# Editing a minibinder against a Chryseobacterium YD repeat protein

The target is a YD repeat protein from Chryseobacterium.

Target sequence: MNQNIADQYNLTFEDRVHEWKGFRKTVSKIVITNNQYLTTFLNSWNCAEQINASLLPDINDALSNPDEEIDSDAATVDIIMHKNEVDFYDDAKGYVSSIPLQDFKEIVKAWRNFLKTVPESESKIRRIFSDFF

Starting minibinder: SEEEREAKKGRLVKRLDRTARRLEKVAAGPDAGSDEARTTKRGLLEAFARALSKFAALADSGTDERIHRFKSLFLELMRQ

Modelled complex:
Amino acid sequence: MNQNIADQYNLTFEDRVHEWKGFRKTVSKIVITNNQYLTTFLNSWNCAEQINASLLPDINDALSNPDEEIDSDAATVDIIMHKNEVDFYDDAKGYVSSIPLQDFKEIVKAWRNFLKTVPESESKIRRIFSDFF
Amino acid sequence: SEEEREAKKGRLVKRLDRTARRLEKVAAGPDAGSDEARTTKRGLLEAFARALSKFAALADSGTDERIHRFKSLFLELMRQ
């Protein structure tokens, strides 16, 4: 259930406005969860087209082939998808946590959908998880 | 450990092969010239390049011939 996943992981999506002297205002999209490694991994995958072309197909391959180890990468956090789990690895600490692969798929889909939205005005506005399912 | 490093290299080889197959599928598809297909191709090429960079960092470039194979494949896929 999508709302149960949002509650379980404390999913929050934000548009953040950045202004630098002499440069145009920029807007970035971020995701926040109660799992810092999931948060880091998702924020590194910040392009909906790349999620559609690579990450979601990898997740679907992992769901179809649970006995295979299918990896993916982000900055300092790698994942291995195997046996319907997502195992998170930190460059410094090694293995740090796991989540169910189906939960990960739902979270990635919601993040991809948020990435496709047009940012609202200059104020920061949180979007509730259910708006993007 | 050396065992962990070899396992990571093996997974990266599989990732490079998967990404290459997806790129070939996009090139062979019915809408290969569309803007959507070009966007997908760019994303897959970037994913391939990142995986190749990680593989090269783990492999000794003087002794692992797979680096040369994947670099050549990358150039070939870019031309499509």
């Amino acid at each position: 259930m999508n709302q149960n996943i949002a509650d379980q992981y404390n999913l929050t999506f934000e548009d953040r406005v950045h202004e630098w002297k002499g440069f145009r205002k920029t807007v970035s999209k971020i995701v926040i969860t109660n799992n810092q490694y999931l948060t880091t991994f998702l924020n590194s995958w910040n392009c909906a087209e790349q999620i559609n072309a690579s990450l979601l197909p990898d997740i679907n391959d992992a769901l179809s082939n649970p006995d295979e180890e299918i990896d993916s990468d982000a900055a300092t956090v790698d994942i291995i998808m195997h046996k319907n789990e997502v195992d998170f690895y930190d460059d410094a600490k090694g293995y740090v946590s796991s989540i169910p692969l189906q939960d990960f798929k739902e979270i990635v889909k919601a993040w991809r959908n948020f990435l496709k939205t047009v940012p609202e005005s200059e104020s920061k506005i949180r979007r509730i998880f259910s708006d993007f399912f | 450990s050396e065992e962990e490093r070899e396992a990571k290299k093996g997974r990266l080889v599989k990732r490079l092969d998967r990404t290459a197959r997806r790129l070939e599928k996009v090139a062979a598809g019915p809408d290969a010239g569309s803007d959507e297909a070009r966007t997908t191709k760019r994303g897959l090429l970037e994913a391939f390049a990142r995986a190749l960079s990680k593989f090269a960092a783990l492999a000794d470039s003087g002794t692992d011939e797979r680096i040369h194979r994947f670099k050549s494949l990358f150039l070939e896929l870019m031309r499509q």

Nothing here has been measured: all structures and effects on binding are computed predictions.

## Helix 2 and the middle of helix 1

The first mutant is F48->Y, on binder helix 2, where the phenylalanine has no consistent contact with the target. The edit is predicted to have a neutral influence on binding. The tyrosine finds no steady partner either, which probably explains why its hydroxyl matters so little, although binder R15 stops touching target S72 and binder K54 loses its salt bridge to target D78. The starting design remains the reference, meaning the best design so far, from which each mutant is made and against which it is judged.

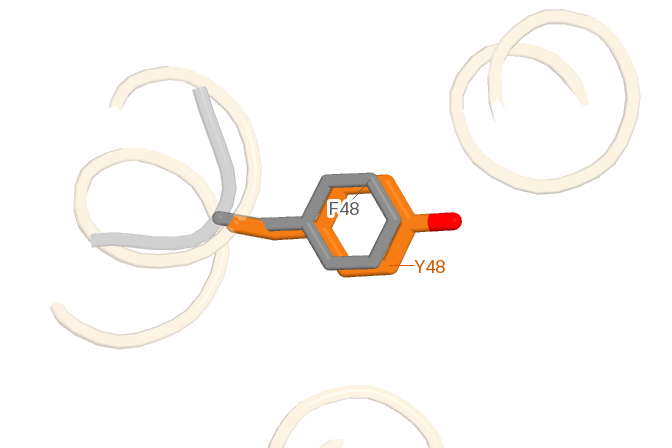
F48->Y, with the old side chain gray and the new one orange; target residues, blue in close-ups, are too distant to be drawn here. Here and below, any dashes link polar atoms that lie close in one sampled model; the discussion ignores those that don't recur across predictions.

Next is R15->W + G43->A. On helix 1, R15 forms salt bridges with target D71 and D73 and lies against S72 and D73, while G43 on helix 2 only grazes target Q50. This mutant is predicted to be a worse binder than the reference, and it cannot be placed reliably on the target. Losing a positive charge beside the aspartates is a plausible cause, but the effects of the two edits cannot be separated.

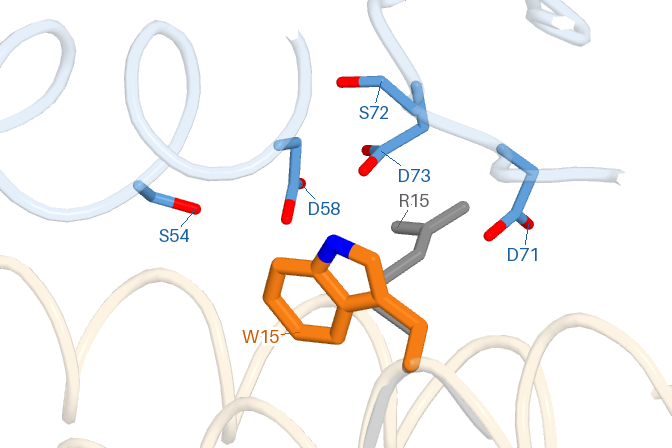
R15->W overlaid on the reference pose, with target S54, D58, D71, S72 and D73.

R11->Y changes a helix 1 arginine that pairs with target E69 and rests on the target's strand residues D71 and I80. With this edit, the binder is expected to bind more strongly. The tyrosine hydrogen-bonds to E69 and keeps the packing, so its ring may cover this partly hydrophobic patch better while still offering a polar group. Helix 2 could contribute too: binder R42 gains a salt bridge to target E49, and binder R50 and the G43 backbone gain hydrogen bonds to target Q50, though binder K54 lets go of target D78. Y11 is carried forward.

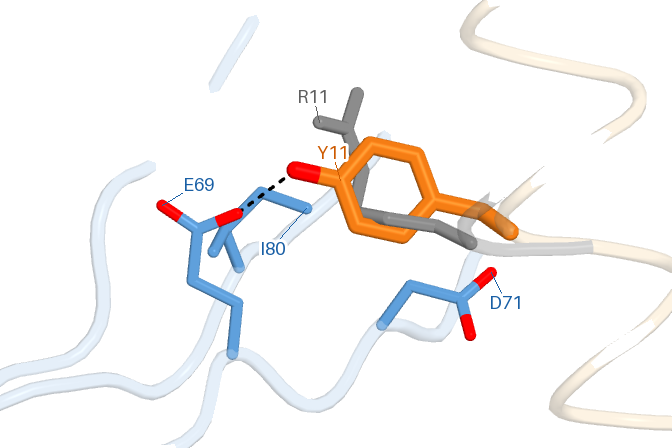
R11->Y with target E69, D71 and I80.

## Contacts with target D78 and A53

K8->Y replaces a helix 1 lysine that only brushes target D78. In the prediction, this leaves the binder holding the target far less tightly, and no dependable bound arrangement emerges. So faint a contact does not explain so large a loss, although the lysine's charge may attract this acidic region from a distance.

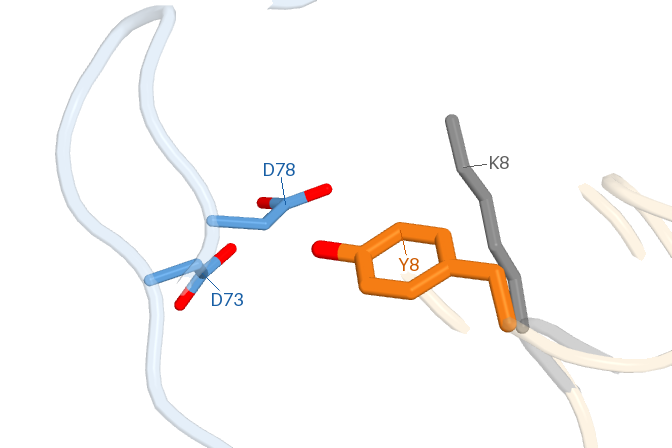
K8->Y overlaid on the reference pose, with target D73 and D78.

L44->N alters a helix 2 leucine that sits against A53 in a target helix. Predicted binding under this edit is severely impaired. The asparagine does make a hydrogen bond to the backbone of A53, but that apparently cannot replace the nonpolar packing. An amide must give up its bonds to water on entering an interface, so a new hydrogen bond need not be a net gain.

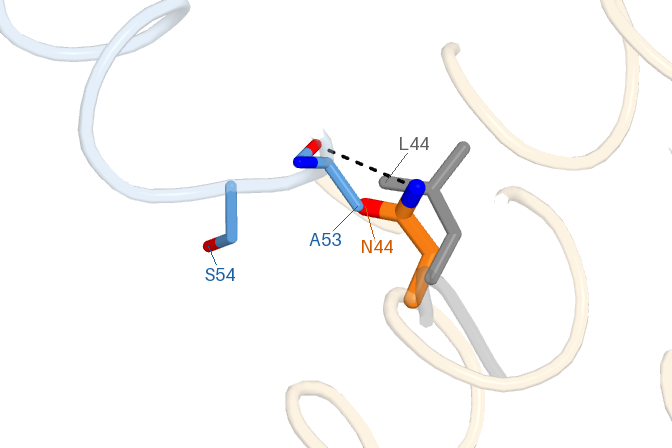
L44->N with target A53 and S54.

## The site between target D58 and D71

R18->N edits a helix 1 arginine that forms salt bridges with target D58 and D71 and hydrogen-bonds to the D71 backbone, linking a target helix to a strand. The mutant's affinity is estimated to be far lower than that of the reference. Its position on the target is uncertain, but asparagine is uncharged and probably too short to span those partners.

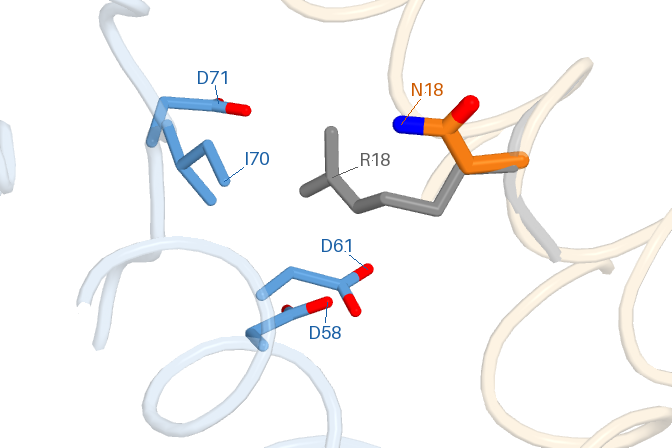
R18->N overlaid on the reference pose, with target D58, D61, I70 and D71.

R18->H puts an imidazole ring in place of the same arginine between target D58 and D71. This edit is predicted to strongly disfavor binding, and it yields no trustworthy complex. Histidine can donate a hydrogen bond, but it is mostly uncharged at neutral pH and likely lacks the necessary reach.

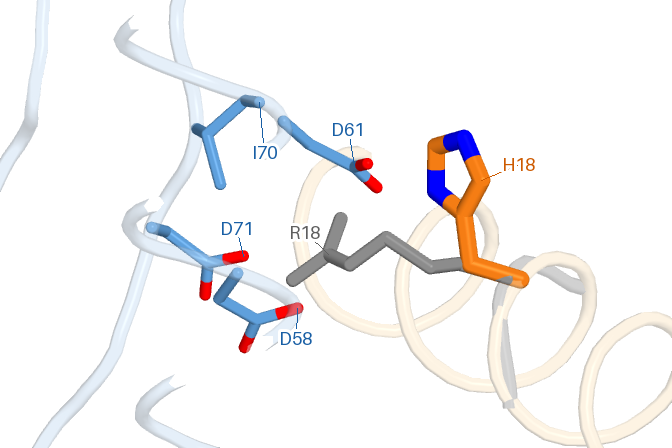
R18->H overlaid on the reference pose, with target D58, D61, I70 and D71.

R18->S exchanges that aspartate-bridging side chain for a small hydroxyl group. The mutant is modelled as a much worse binder than the reference, again without a reliable placement. Asparagine, histidine and serine are all polar, so polarity alone seems insufficient. The site appears to need some combination of arginine's length, charge and hydrogen-bonding geometry, and R18 stays.

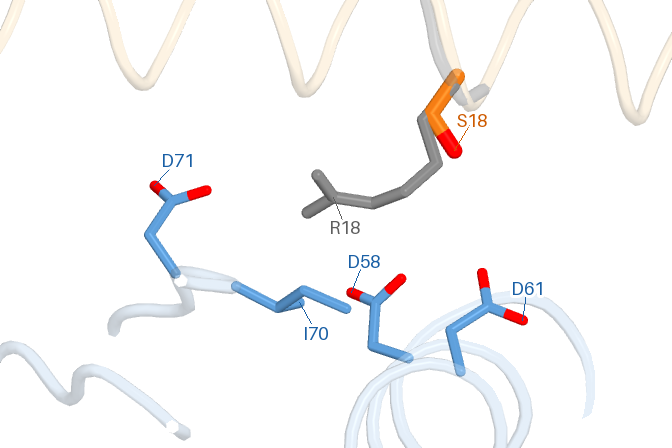
R18->S overlaid on the reference pose, with target D58, D61, I70 and D71.

## The target's E49 helix and the patch around D73

G43->L + K54->H makes two changes on helix 2. In the reference, the G43 backbone hydrogen-bonds to target Q50, and K54 lies against target D73 and forms a salt bridge with it. Edited this way, the binder is expected to bind more strongly.

L43 now nestles against target E49, Q50 and A53, while H54 hardly reaches D73. Binder K8 picks up a salt bridge to D73, binder T39 and R42 lose their contacts with target E49, and binder E46 loses its hydrogen bond to target Q50. Filling the space beside the glycine could explain the gain, but this mutant alone cannot assign the credit. Both edits join Y11 in the reference.

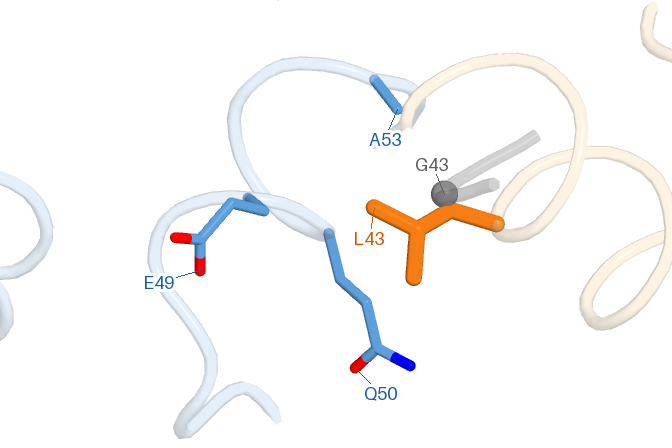
G43->L with target E49, Q50 and A53.

R15->E reverses the charge of the binder arginine that pairs with target D71 and D73. The computed result is a binder that holds the target far less tightly and has no well-defined docking position. A carboxylate facing those aspartates would probably be repelled. The earlier tryptophan mutant also fits a need for positive charge here, though it carries a second edit.

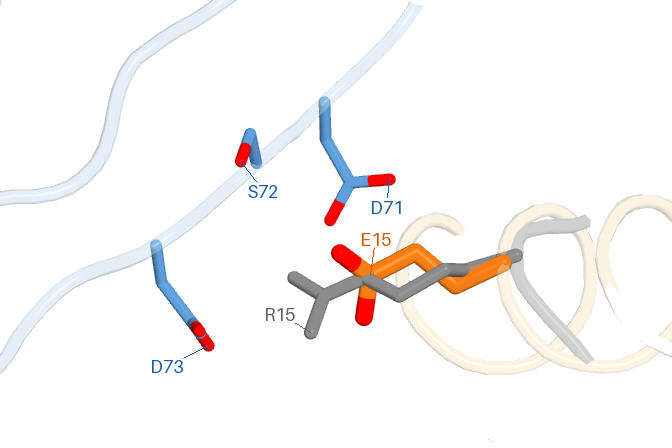
R15->E overlaid on the reference pose, with target D71, S72 and D73.

K8->I revisits a binder lysine that, in the current reference, forms salt bridges with target D73 and D78. Predicted binding is greatly impaired, and the complex is too uncertain to read new contacts from. Isoleucine and the earlier tyrosine differ in shape but both remove the positive charge, which makes lost attraction to the acidic patch a reasonable shared explanation.

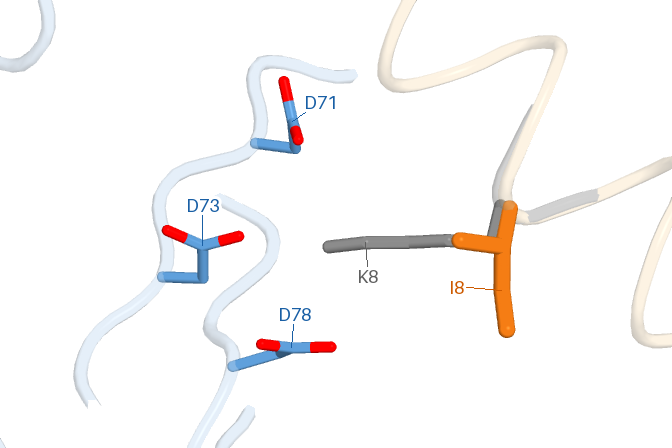
K8->I overlaid on the reference pose, with target D71, D73 and D78.

H54->K restores the binder's original lysine where histidine makes only glancing contact with target D73. This mutant's affinity is estimated to be higher than that of the reference. K54 regains its salt bridge to D73, while binder K8 gives up its own to that residue. The longer, charged side chain probably suits the aspartate better.

This mutant becomes the reference. It differs from the earlier Y11 reference only by G43->L, so the leucine can now be credited with the double edit's gain, achieved despite the histidine.

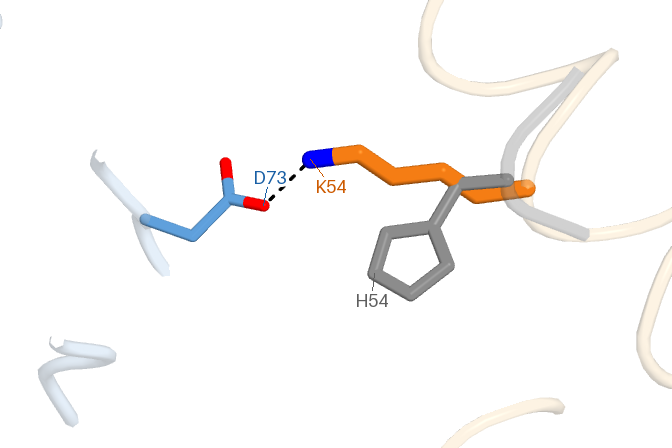
H54->K with target D73.

## Around the target's E69 loop

Y11->R + K25->A changes two helix 1 residues. Y11 hydrogen-bonds to target E69 and lies across E69, D71 and I80, whereas K25 has no lasting contact with the target. Together the edits are predicted to disfavor binding. R11 still rests on D71 and I80 but does not engage E69, and A25 has no steady partner. The contacts point toward position 11, although the pair of edits cannot establish that.

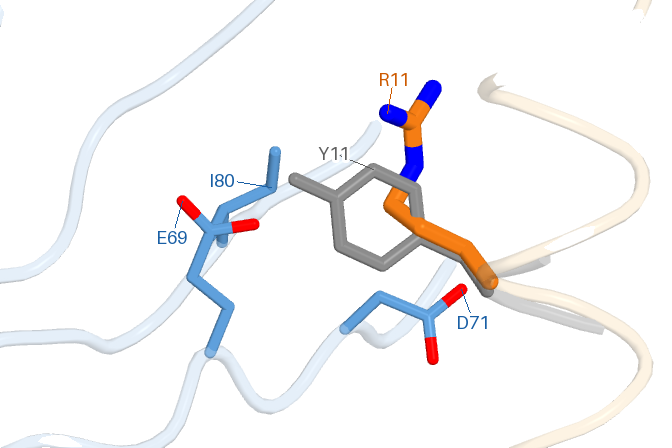
Y11->R in the double mutant, with target E69, D71 and I80.

Y11->R alone removes the same tyrosine from target E69, D71 and I80 while retaining binder K25. This mutant is also predicted to be a worse binder than the reference. Again the arginine keeps the D71 and I80 packing and misses E69, so K25->A is not needed for the loss. Tyrosine is now favored over arginine in two backgrounds, suggesting that fit matters more than charge here, even beside acidic residues. Y11 and K25 stay.

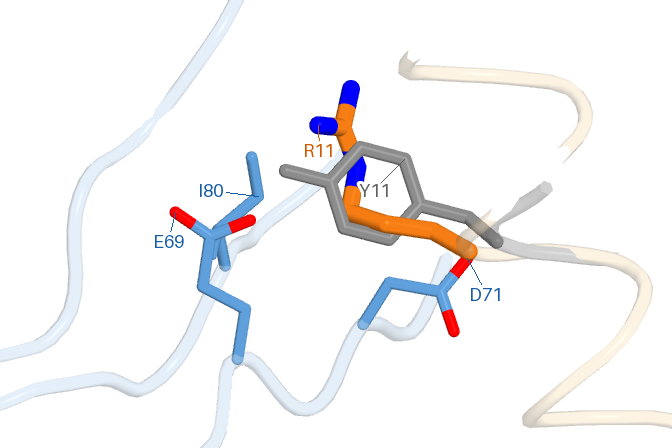
Y11->R alone, with target E69, D71 and I80.

K14->H replaces a helix 1 lysine that just skims target E69. With this edit, the binder is expected to bind much less strongly, and its placement becomes unreliable. The contacts do not account for the size of the drop. Weaker long-range attraction or a less stable helix are both possible.

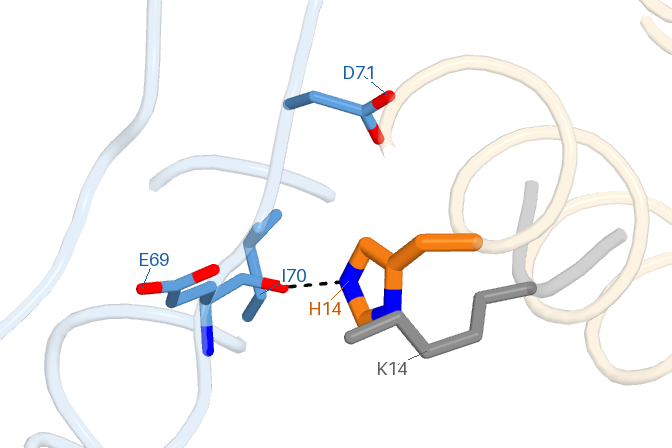
K14->H with target E69, I70 and D71.

## Where binder helix 2 meets the target helix

L43->K puts a charged side chain where the binder's leucine presses against target E49, Q50 and A53. The prediction has the binder holding the target far less tightly, with no convincing bound arrangement. Lysine might look like a partner for E49, but the position probably rewards nonpolar packing, and partly burying a charge would be costly.

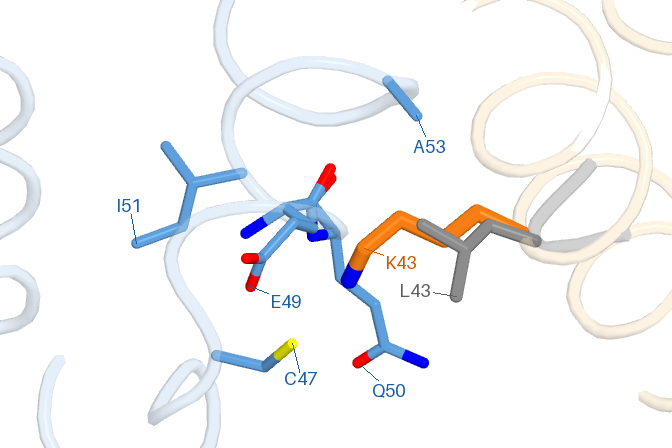
L43->K overlaid on the reference pose, with target C47, E49, Q50, I51 and A53.

A47->R enlarges a binder alanine, one helical turn along, that lightly touches target S54. Modelled binding is sharply impaired, and no new contacts can be assigned with confidence. The helices may approach too closely here to accommodate arginine, though the alanine's slight contact does not prove it. The reference is unchanged.

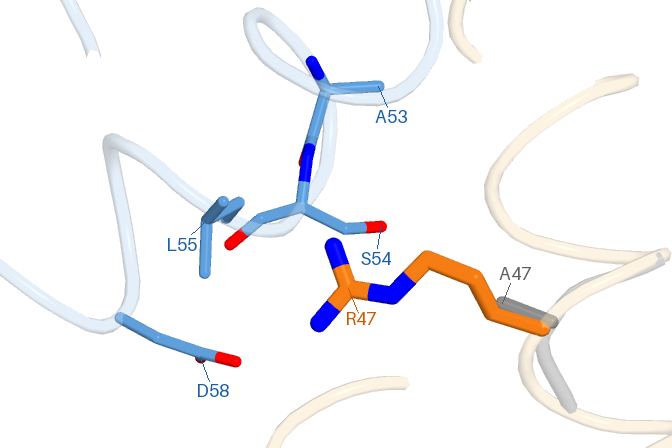
A47->R overlaid on the reference pose, with target A53, S54, L55 and D58.

## The interface as a whole

The best design overall is the starting minibinder with R11->Y + G43->L. It is predicted to bind far better than the start, and its interface is modelled with confidence.

Final sequence: SEEEREAKKGYLVKRLDRTARRLEKVAAGPDAGSDEARTTKRLLLEAFARALSKFAALADSGTDERIHRFKSLFLELMRQ

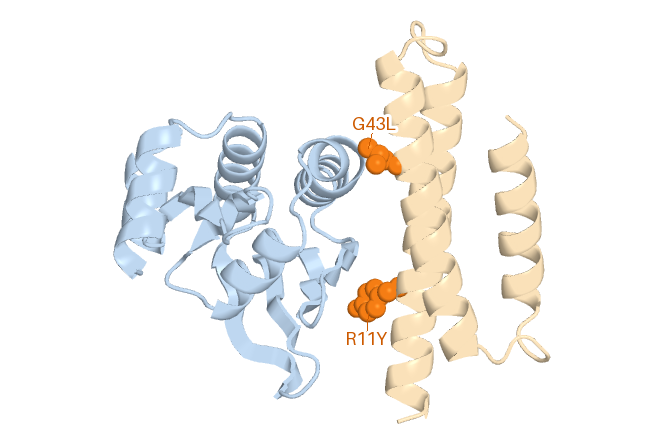
The final complex, with the target pale blue, the binder pale orange and the side chains from R11->Y + G43->L as orange spheres.

The predictions favor a binder that meets the target's aspartates with long, positively charged side chains. On helix 1, R15 pairs with target D71 and D73, R18 joins target D58 to D71 and its backbone, and R22, which is never edited, pairs with target D58 and D61 while resting on P57. On helix 2, lysine is preferred to histidine at position 54, opposite target D73.

Elsewhere they favor packing: tyrosine at binder position 11 over target E69, D71 and I80, leucine at 43 against target E49, Q50 and A53, and retention of the neighboring binder L44 and small A47. They argue against shortening R18, reversing the charge of R15, or removing the charge from binder K8 or K14, however slight their contacts may look. They also argue against adding positive charge simply because the target is acidic, since arginine at binder position 11 or 47 and lysine at 43 all lower predicted binding.